The binder covered a largely nonpolar surface on the MIP18 family-like domain-containing protein from the TACK group, where proline-bearing loops lay beside helices carrying leucine, aromatic and arginine side chains. No variant went through an assay: every structure and every effect on binding described here came from a model's predictions.

Target sequence: MKNVEERVLAALKKVLDPELGVNVVDLGLLRGIEISEGPIIKIKMTLTTPGCPMGFFILGMAKKKVEEEVKEAKEVSVKLVLDPPWTPLDLTEEGRRILKERLNYDPVELYLKRYGPKKEG

Starting binder sequence: PSRAALLRRLRRLERRMYELSYEYIRDLMDLARRGGSEEEGERILAKANDRMFKVWKRMFRTILELAEQ

Modelled complex:
């Protein structure tokens, strides 16, 4: 890992969402990473379930892991953002594969069937 | 089921998720207090995930049913 952003992403891949058992990167929970002088690292994350009581706990785990892996950081903050809401379309290919195996159906396909545009023959 | 019934189900599932989350956090705090191992932490997470994922699946399906209303 050569730069700060890459190390931040690697650290976040080690943080599991306890509800789904998938890391926060592959769940598509990242909404932004901003790195400025210092370095000062600001991370925006969402949740798979609005109103999840684990929200602040997961943000704290993410903050702690990044601090451990990027020791030169002068400040790390993780902010919860709920707009736009998470959907299965946010999953990475790996996150989709893992959830499909655990669910025995494809959450992206099911979501598109309910919320996607209708298909025409 | 009616929209009102689906919303009541979602609220019950959210309450259940809250209970499971509280138990998980409590177990982790207890582990930290007694200086437990990473392996114990992994077992606590696995147990919590097992229970929480079942609730998450029901919440996900309920949300999709509400979209059909």
């Amino acid at each position: 890992m050569k730069n700060v952003e890459e190390r931040v992403l690697a650290a976040l891949k080690k943080v599991l969402d306890p509800e789904l058992g998938v890391n926060v990167v592959d769940l598509g929970l990242l909404r932004g990473i901003e790195i400025s002088e210092g370095p000062i690292i600001k991370i925006k994350m969402t949740l798979t379930t609005p109103g999840c009581p684990m929200g602040f706990f997961i943000l704290g785990m993410a903050k702690k892991k990044v601090e451990e892996e990027v020791k030169e950081a002068k400040e790390v903050s993780v902010k919860l953002v709920l707009d736009p809401p998470w959907t299965p379309l946010d999953l990475t290919e790996e996150g989709r594969r893992i959830l499909k195996e655990r669910l025995n159906y494809d959450p992206v396909e099911l979501y598109l069937k309910r919320y996607g545009p209708k298909k025409e023959g | 089921p009616s929209r009102a019934a689906l919303l009541r189900r979602l609220r019950r599932l959210e309450r259940r998720m809250y209970e499971l989350s509280y138990e998980y956090i409590r177990d982790l705090m207890d582990l930290a207090r007694r200086g437990g191992s990473e392996e114990e932490g992994e077992r606590i997470l696995a147990k919590a995930n097992d229970r929480m994922f079942k609730v998450w699946k029901r919440m996900f399906r309920t949300i999709l049913e509400l979209a059909e209303q």

The binder was a 69-residue minibinder that met the target with two helices. The first lay mainly against the target's P53, M54 and F57. The second ran from the target loop containing P18 and E19, past R102 and L103, to R114 and Y115. Each variant carried one mutation and was compared with its parent, the best design up to that point.

F60Y on the binder sent predicted binding far below that of the parent. F60, on the second helix, had nestled against the target's P88, Y105 and P107, whereas the tyrosine variant could not be placed on the target with confidence. Tyrosine differs from phenylalanine only by a hydroxyl, which needs both room and a hydrogen-bond partner when buried. This proline-lined site may have offered neither.

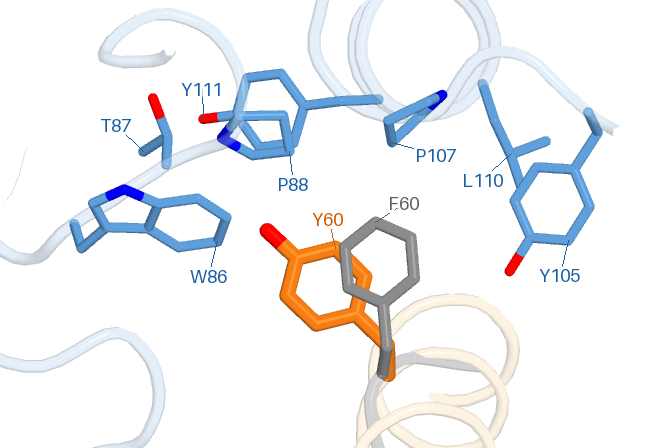
F60Y laid onto the parent's pose near target P88, Y105 and P107, with the old side chain in gray, the new one in orange and the target's residues in blue. Only one of the repeated predictions is pictured each time, with dashes for its possible hydrogen bonds; only those that persist from model to model count as bonds in the text.

Judged against the parent, the F53W variant's predicted hold on the target was far looser. The binder's F53 had rested its ring on the target's R102 and L103 while its backbone hydrogen-bonded to the backbone of target E19. No reliable bound arrangement emerged with tryptophan. A plausible reading is that the site was closely fitted to phenylalanine, and that a larger ring could not enter without pushing the two backbones apart.

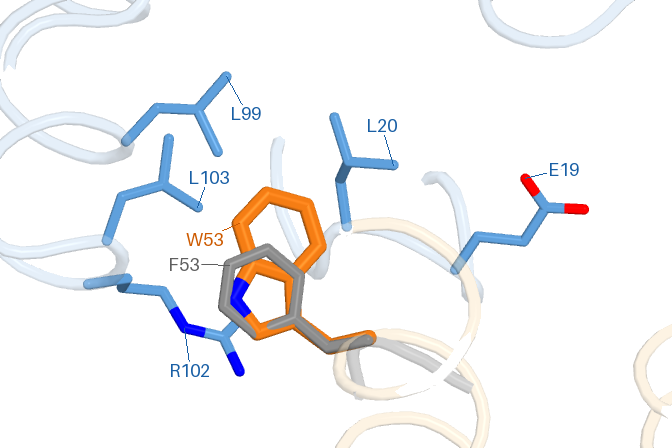
F53W superimposed on the parent's pose, among target E19, L20, R102 and L103.

For the R61V variant, the computed strength of binding grew. The arginine, on the binder's second helix, had only grazed the target's Y105 and L110, and valine kept just a glancing contact with Y105. No new contact explained the gain. It may have come from removing a long, positively charged side chain from the neighborhood of the target's R114. R61V was carried forward in the new parent.

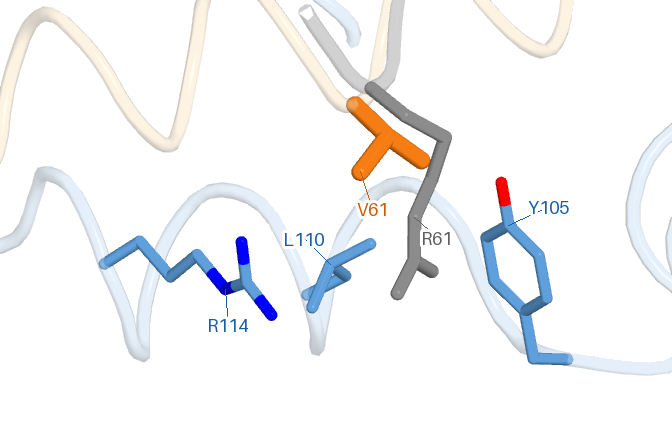
R61V beside target Y105, L110 and R114.

With A48F, the binder was predicted to bind the target far more loosely. A48, on the second helix, had been just within reach of the target's P18, and the phenylalanine variant had no convincing placement. A light contact does not always mean an empty pocket. There was probably space here for a methyl group but too little for an aromatic ring.

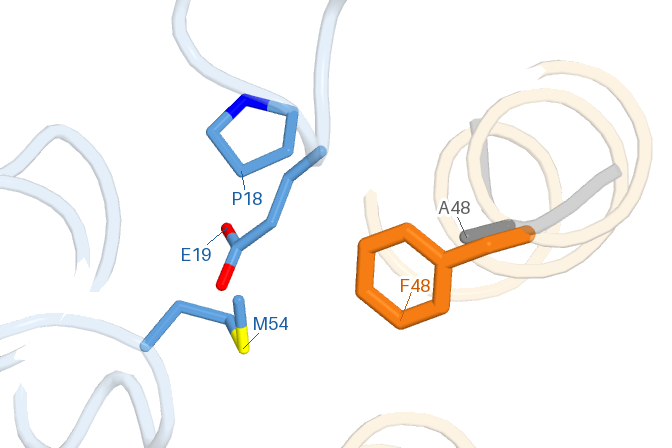
A48F near target P18, E19 and M54.

M52K on the binder brought predicted binding down relative to the parent. The methionine, midway along the second helix, had lain against both P18 and E19 of the target, while lysine kept only E19. Although this put a positive charge near a glutamate, no salt bridge appeared. The variant seems to have given up nonpolar cover of the proline and taken on a charge that was costly to shield from water.

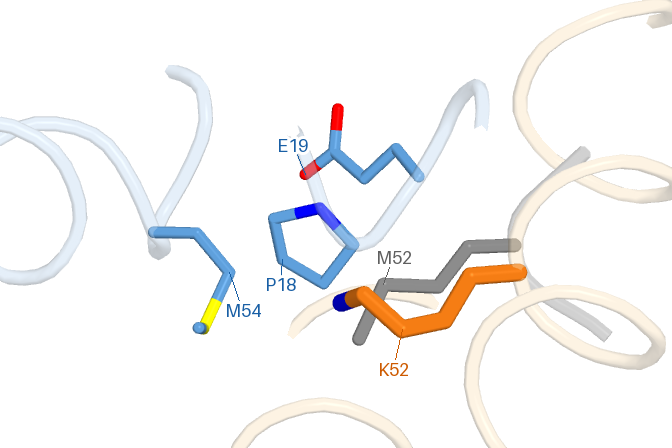
M52K alongside target P18, E19 and M54.

Compared with the parent, the N49R variant had a looser modelled grip on the target. The binder's N49 had hydrogen-bonded to the backbone of target P18 and E19, and also to target R102. Arginine lost those bonds and leaned on the target's G21 instead, and the binder's L45 came away from P18 as well. Asparagine's short amide can both donate and accept hydrogen bonds, which likely suited this loop better than a long side chain that only donates them.

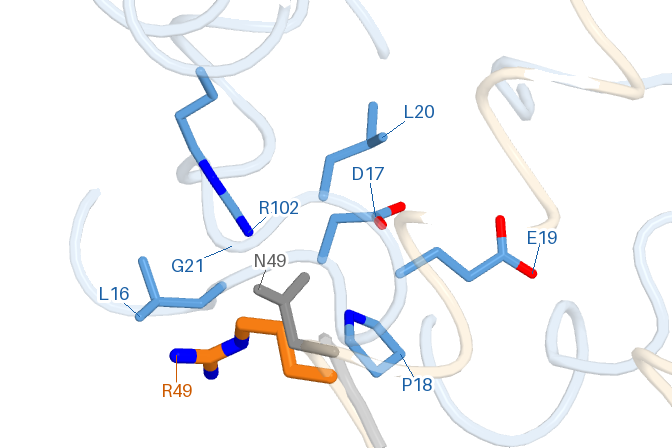
N49R with target P18, E19, G21 and R102.

For the V61E variant, the expected strength of binding rose. Where valine had merely brushed the target's Y105, glutamate lay against that tyrosine and formed a hydrogen bond with it. Its extra reach and its carboxylate, a good hydrogen-bond acceptor, probably turned a marginal position into a useful one. A negative charge near the target's R114 would also fit the order seen here, with glutamate ahead of valine and valine ahead of arginine. This variant became the parent.

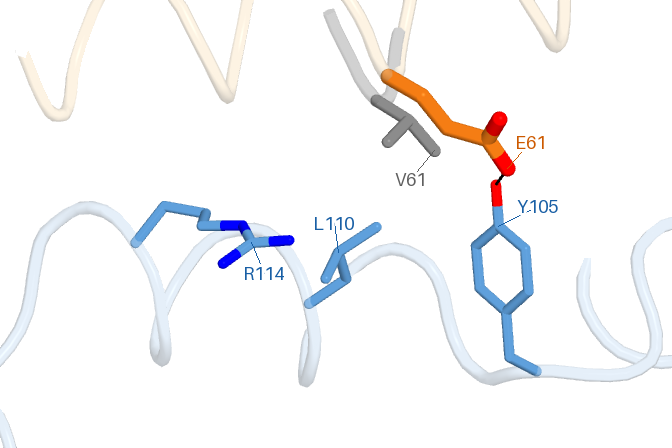
V61E next to target Y105, L110 and R114.

As for W56N, the model had this binder attaching far more loosely than the parent. The tryptophan, on the second helix, had spanned the target's L20, T48 and W86 and hydrogen-bonded to T48. Asparagine reached only L20, and the binder shifted on the target. The binder's S21 lost target P53 and M54 and its Y24 lost target F57, while its Y22 and I25 picked up target P53 and its F60 picked up target L103. Changes that far away suggest that the large indole ring had helped to seat both helices.

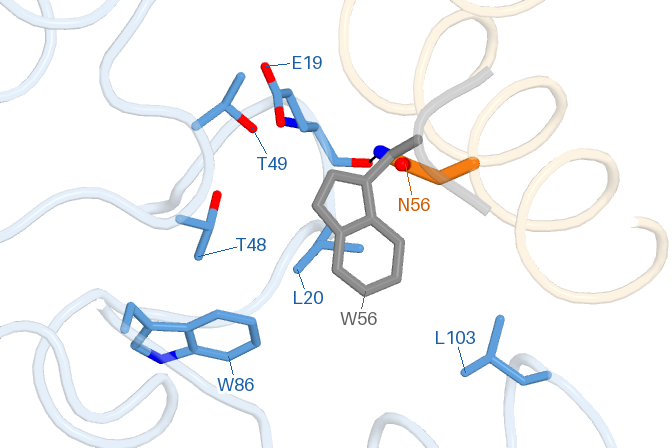
W56N among target L20, T48 and W86.

A67E on the binder left predicted binding about level with the parent's. Near the end of the second helix, alanine and glutamate each rested against the target's Y115. At this edge of the interface the added carboxylate could presumably stay in water, at little cost and with little benefit. The parent kept its alanine.

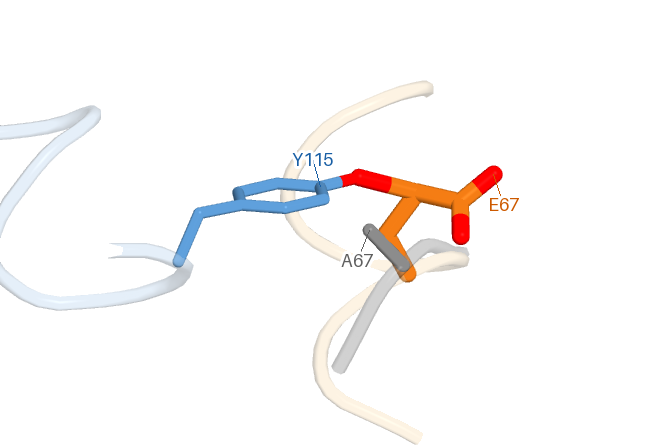
A67E beside target Y115.

Set against the parent, the K57W variant's computed hold was much weaker. The binder's K57 had leaned on the target's L103, and with tryptophan the model found no dependable way to dock the binder. Lysine can lay its slim hydrocarbon stem on a leucine while keeping its charged tip in solvent. A broad, rigid ring probably could not fit the same space, however attractive more nonpolar surface might look.

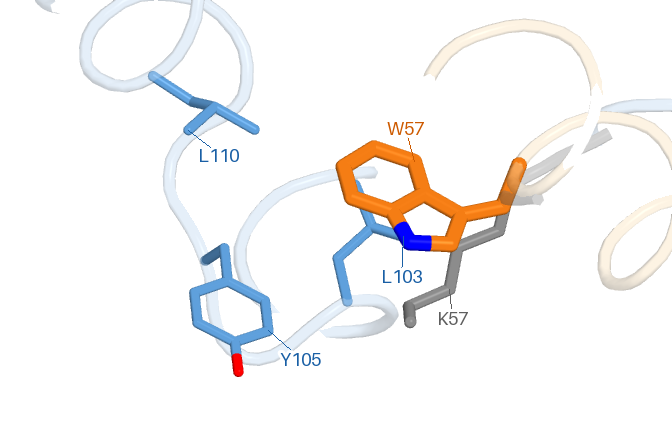
K57W near target L103, Y105 and L110.

For the M52R variant, the predicted strength of binding shrank sharply. Arginine stayed against the target's E19 but replaced methionine's packing against target P18 with a hydrogen bond to that residue's backbone. Meanwhile the binder's N49 lost its own bond to the P18 backbone, its L45 lost P18, and its Y24 lost target F57. As with lysine, a positive side chain appeared ill suited to this spot, and the bulkier arginine may also have crowded its neighbors. A new hydrogen bond has to be weighed against whatever it displaces.

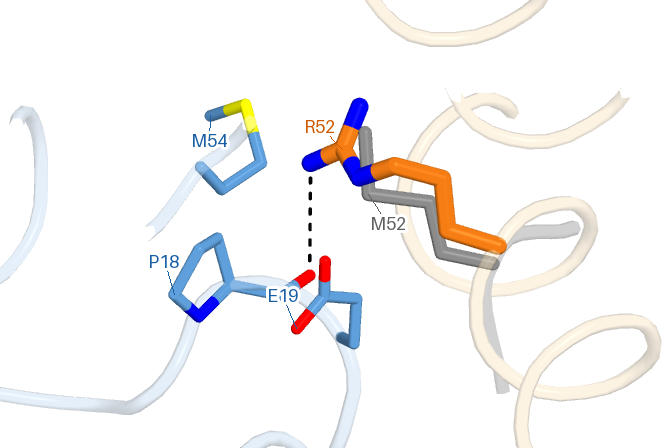
M52R with target P18, E19 and M54.

With R3E, the binder was expected to bind about as tightly as the parent. Position 3 lay at the start of the first helix, and neither arginine nor glutamate made a lasting contact with the target. Even a charge reversal seemed to matter little so far from the interface, and the mutation was not kept.

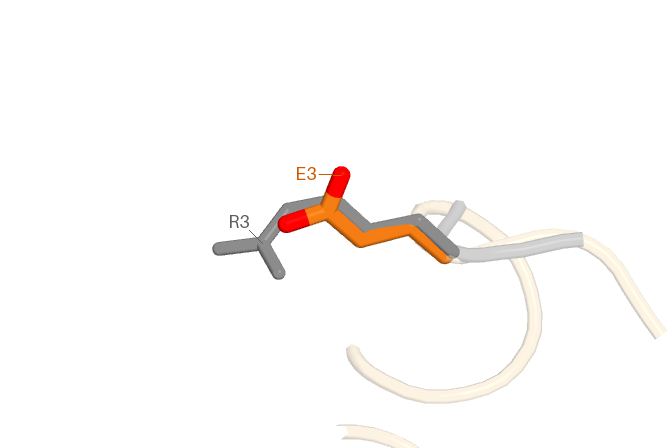
R3E on the binder, with no target residue close enough to be drawn.

L45F on the binder moved predicted binding up from the parent's level. In the parent, this second-helix leucine had touched the target's P18, and phenylalanine covered both P18 and L16. Aromatic rings stack well against proline, and the wider face probably bridged the two nonpolar residues more completely than leucine could. L45F joined E61 in the new parent.

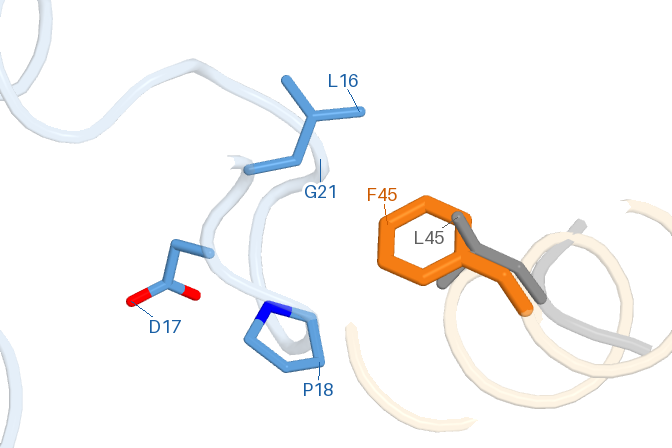
L45F beside target L16, D17, P18 and G21.

Judged against that parent, the F60V variant's modelled hold was far looser. The binder's F60 had been lying against the target's P88 and P107, and the valine variant yielded no trustworthy complex. Valine was likely too short to reach the prolines, and its branching next to the backbone is also less favorable in a helix. Together with F60Y, this pointed to a site that matched phenylalanine closely in size and polarity.

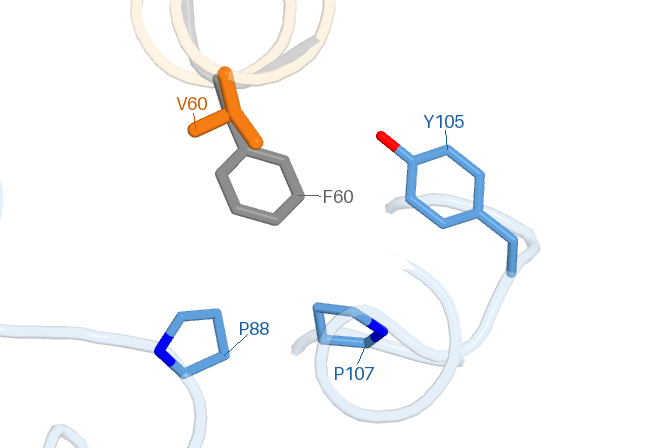
F60V laid onto the parent's pose, near target P88, Y105 and P107.

For the D50E variant, the computed strength of binding stayed about the same. The binder's aspartate had only skimmed the target's R102, and so did the glutamate. Lengthening the side chain by a methylene preserved the charge without producing a salt bridge, which probably explains why so little changed. The parent retained D50.

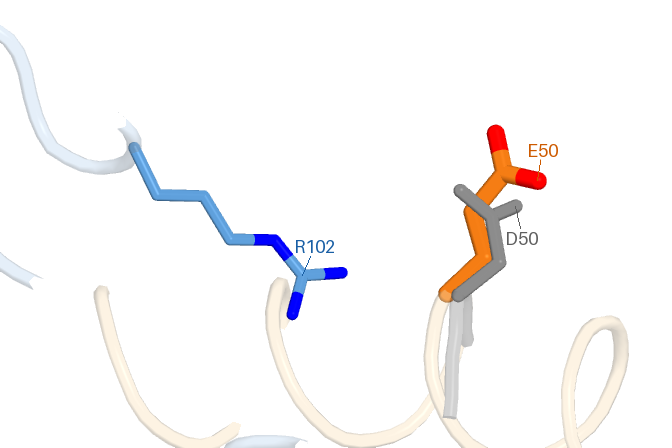
D50E next to target R102.

In the case of M52Y, the binder was predicted to bind more loosely. Tyrosine kept methionine's contacts with the target's P18 and E19 and added target M54, but the binder's Y24 lost its contact with P18. The stiff ring may have gained its reach at a neighbor's expense. Across the lysine, arginine and tyrosine variants, methionine's advantage seemed to lie in being nonpolar, slender and flexible all at once.

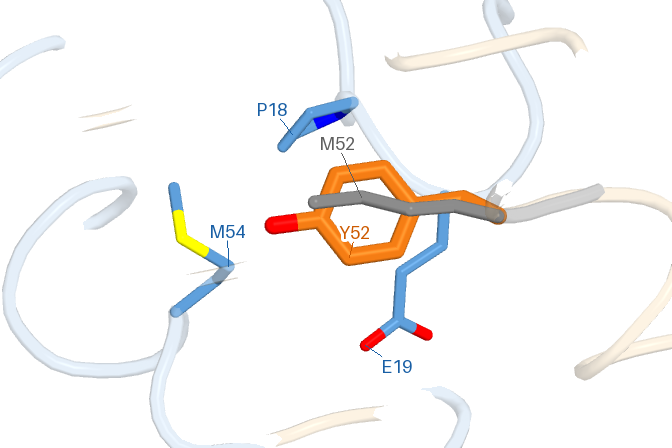
M52Y among target P18, E19 and M54.

K57I on the binder lowered predicted binding relative to the parent. Isoleucine still met the target's L103, and the binder's F53 gained a contact with target L99, but the binder's E61 no longer lay against target Y105. The branched side chain may have disturbed E61, one helical turn away. As with tryptophan at this position, a more hydrophobic residue apparently did not make up for the loss of lysine's slim, pliable shape.

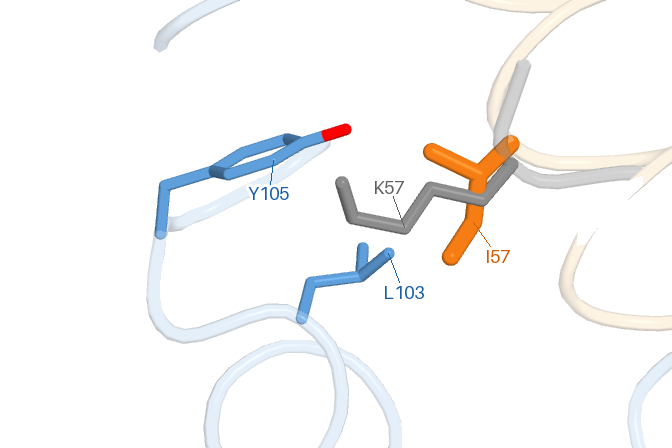
K57I beside target L103 and Y105.

Compared with the parent, the F53K variant had a far weaker predicted grip. The binder's F53 had been tucked among the target's L20, R102 and L103, with its backbone bonded to that of target E19, and the lysine variant could not be positioned with any certainty. Lysine would have removed the ring and put a positive charge between leucines and an arginine. Taken with F53W, the result suggested that this site needed a nonpolar ring of about phenylalanine's size.

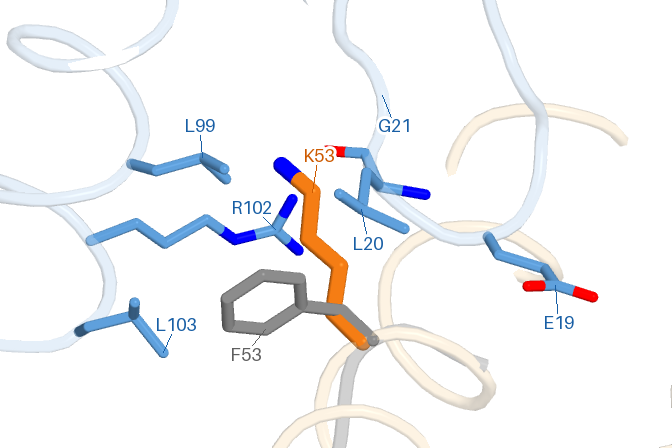
F53K superimposed on the parent's pose, with target E19, L20, R102 and L103.

The best design overall was the L45F variant, which differed from the start by L45F and R61E, the latter reached by way of valine. It was predicted to bind far better than the starting design, and its interface was modelled with confidence.

Final binder sequence: PSRAALLRRLRRLERRMYELSYEYIRDLMDLARRGGSEEEGERIFAKANDRMFKVWKRMFETILELAEQ

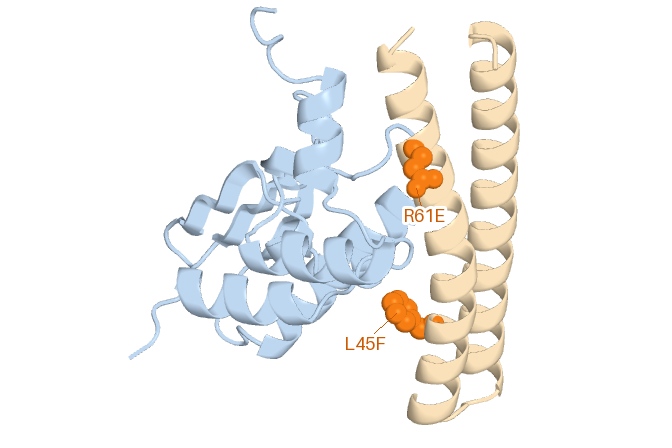
The whole final complex, with the target in pale blue, the binder in pale orange and the side chains changed by L45F and R61E as orange spheres.

Against this target, the predictions favored a binder anchored by aromatic residues along its second helix. They called for phenylalanine at 53 against the target's L20, R102 and L103, tryptophan at 56 against the target's L20 and W86 with a hydrogen bond to T48, and phenylalanine at 60 against the target's P88 and P107. The target loop around P18 was best served by phenylalanine at binder position 45, a small residue at 48, a hydrogen-bonding asparagine at 49 and a flexible, nonpolar methionine at 52. Lysine at 57 suited the target's L103, and glutamate at 61 gave the target's Y105 a hydrogen-bond partner. The first helix covered the target's P53, M54 and F57, and the binder's L64 and E68 engaged the region around target R114, though no variant tested those contacts directly.

The predictions disfavored changing the size or polarity of the aromatic anchors, adding bulk at 48, placing a positive charge at 49 or 52 or a tyrosine at 52, and putting a branched or bulky hydrophobic residue at 57. Glutamate at the peripheral positions 3, 50 and 67 made little difference. What the model rewarded was leaving the center of the interface intact and improving the fit on either side of it, at positions 45 and 61.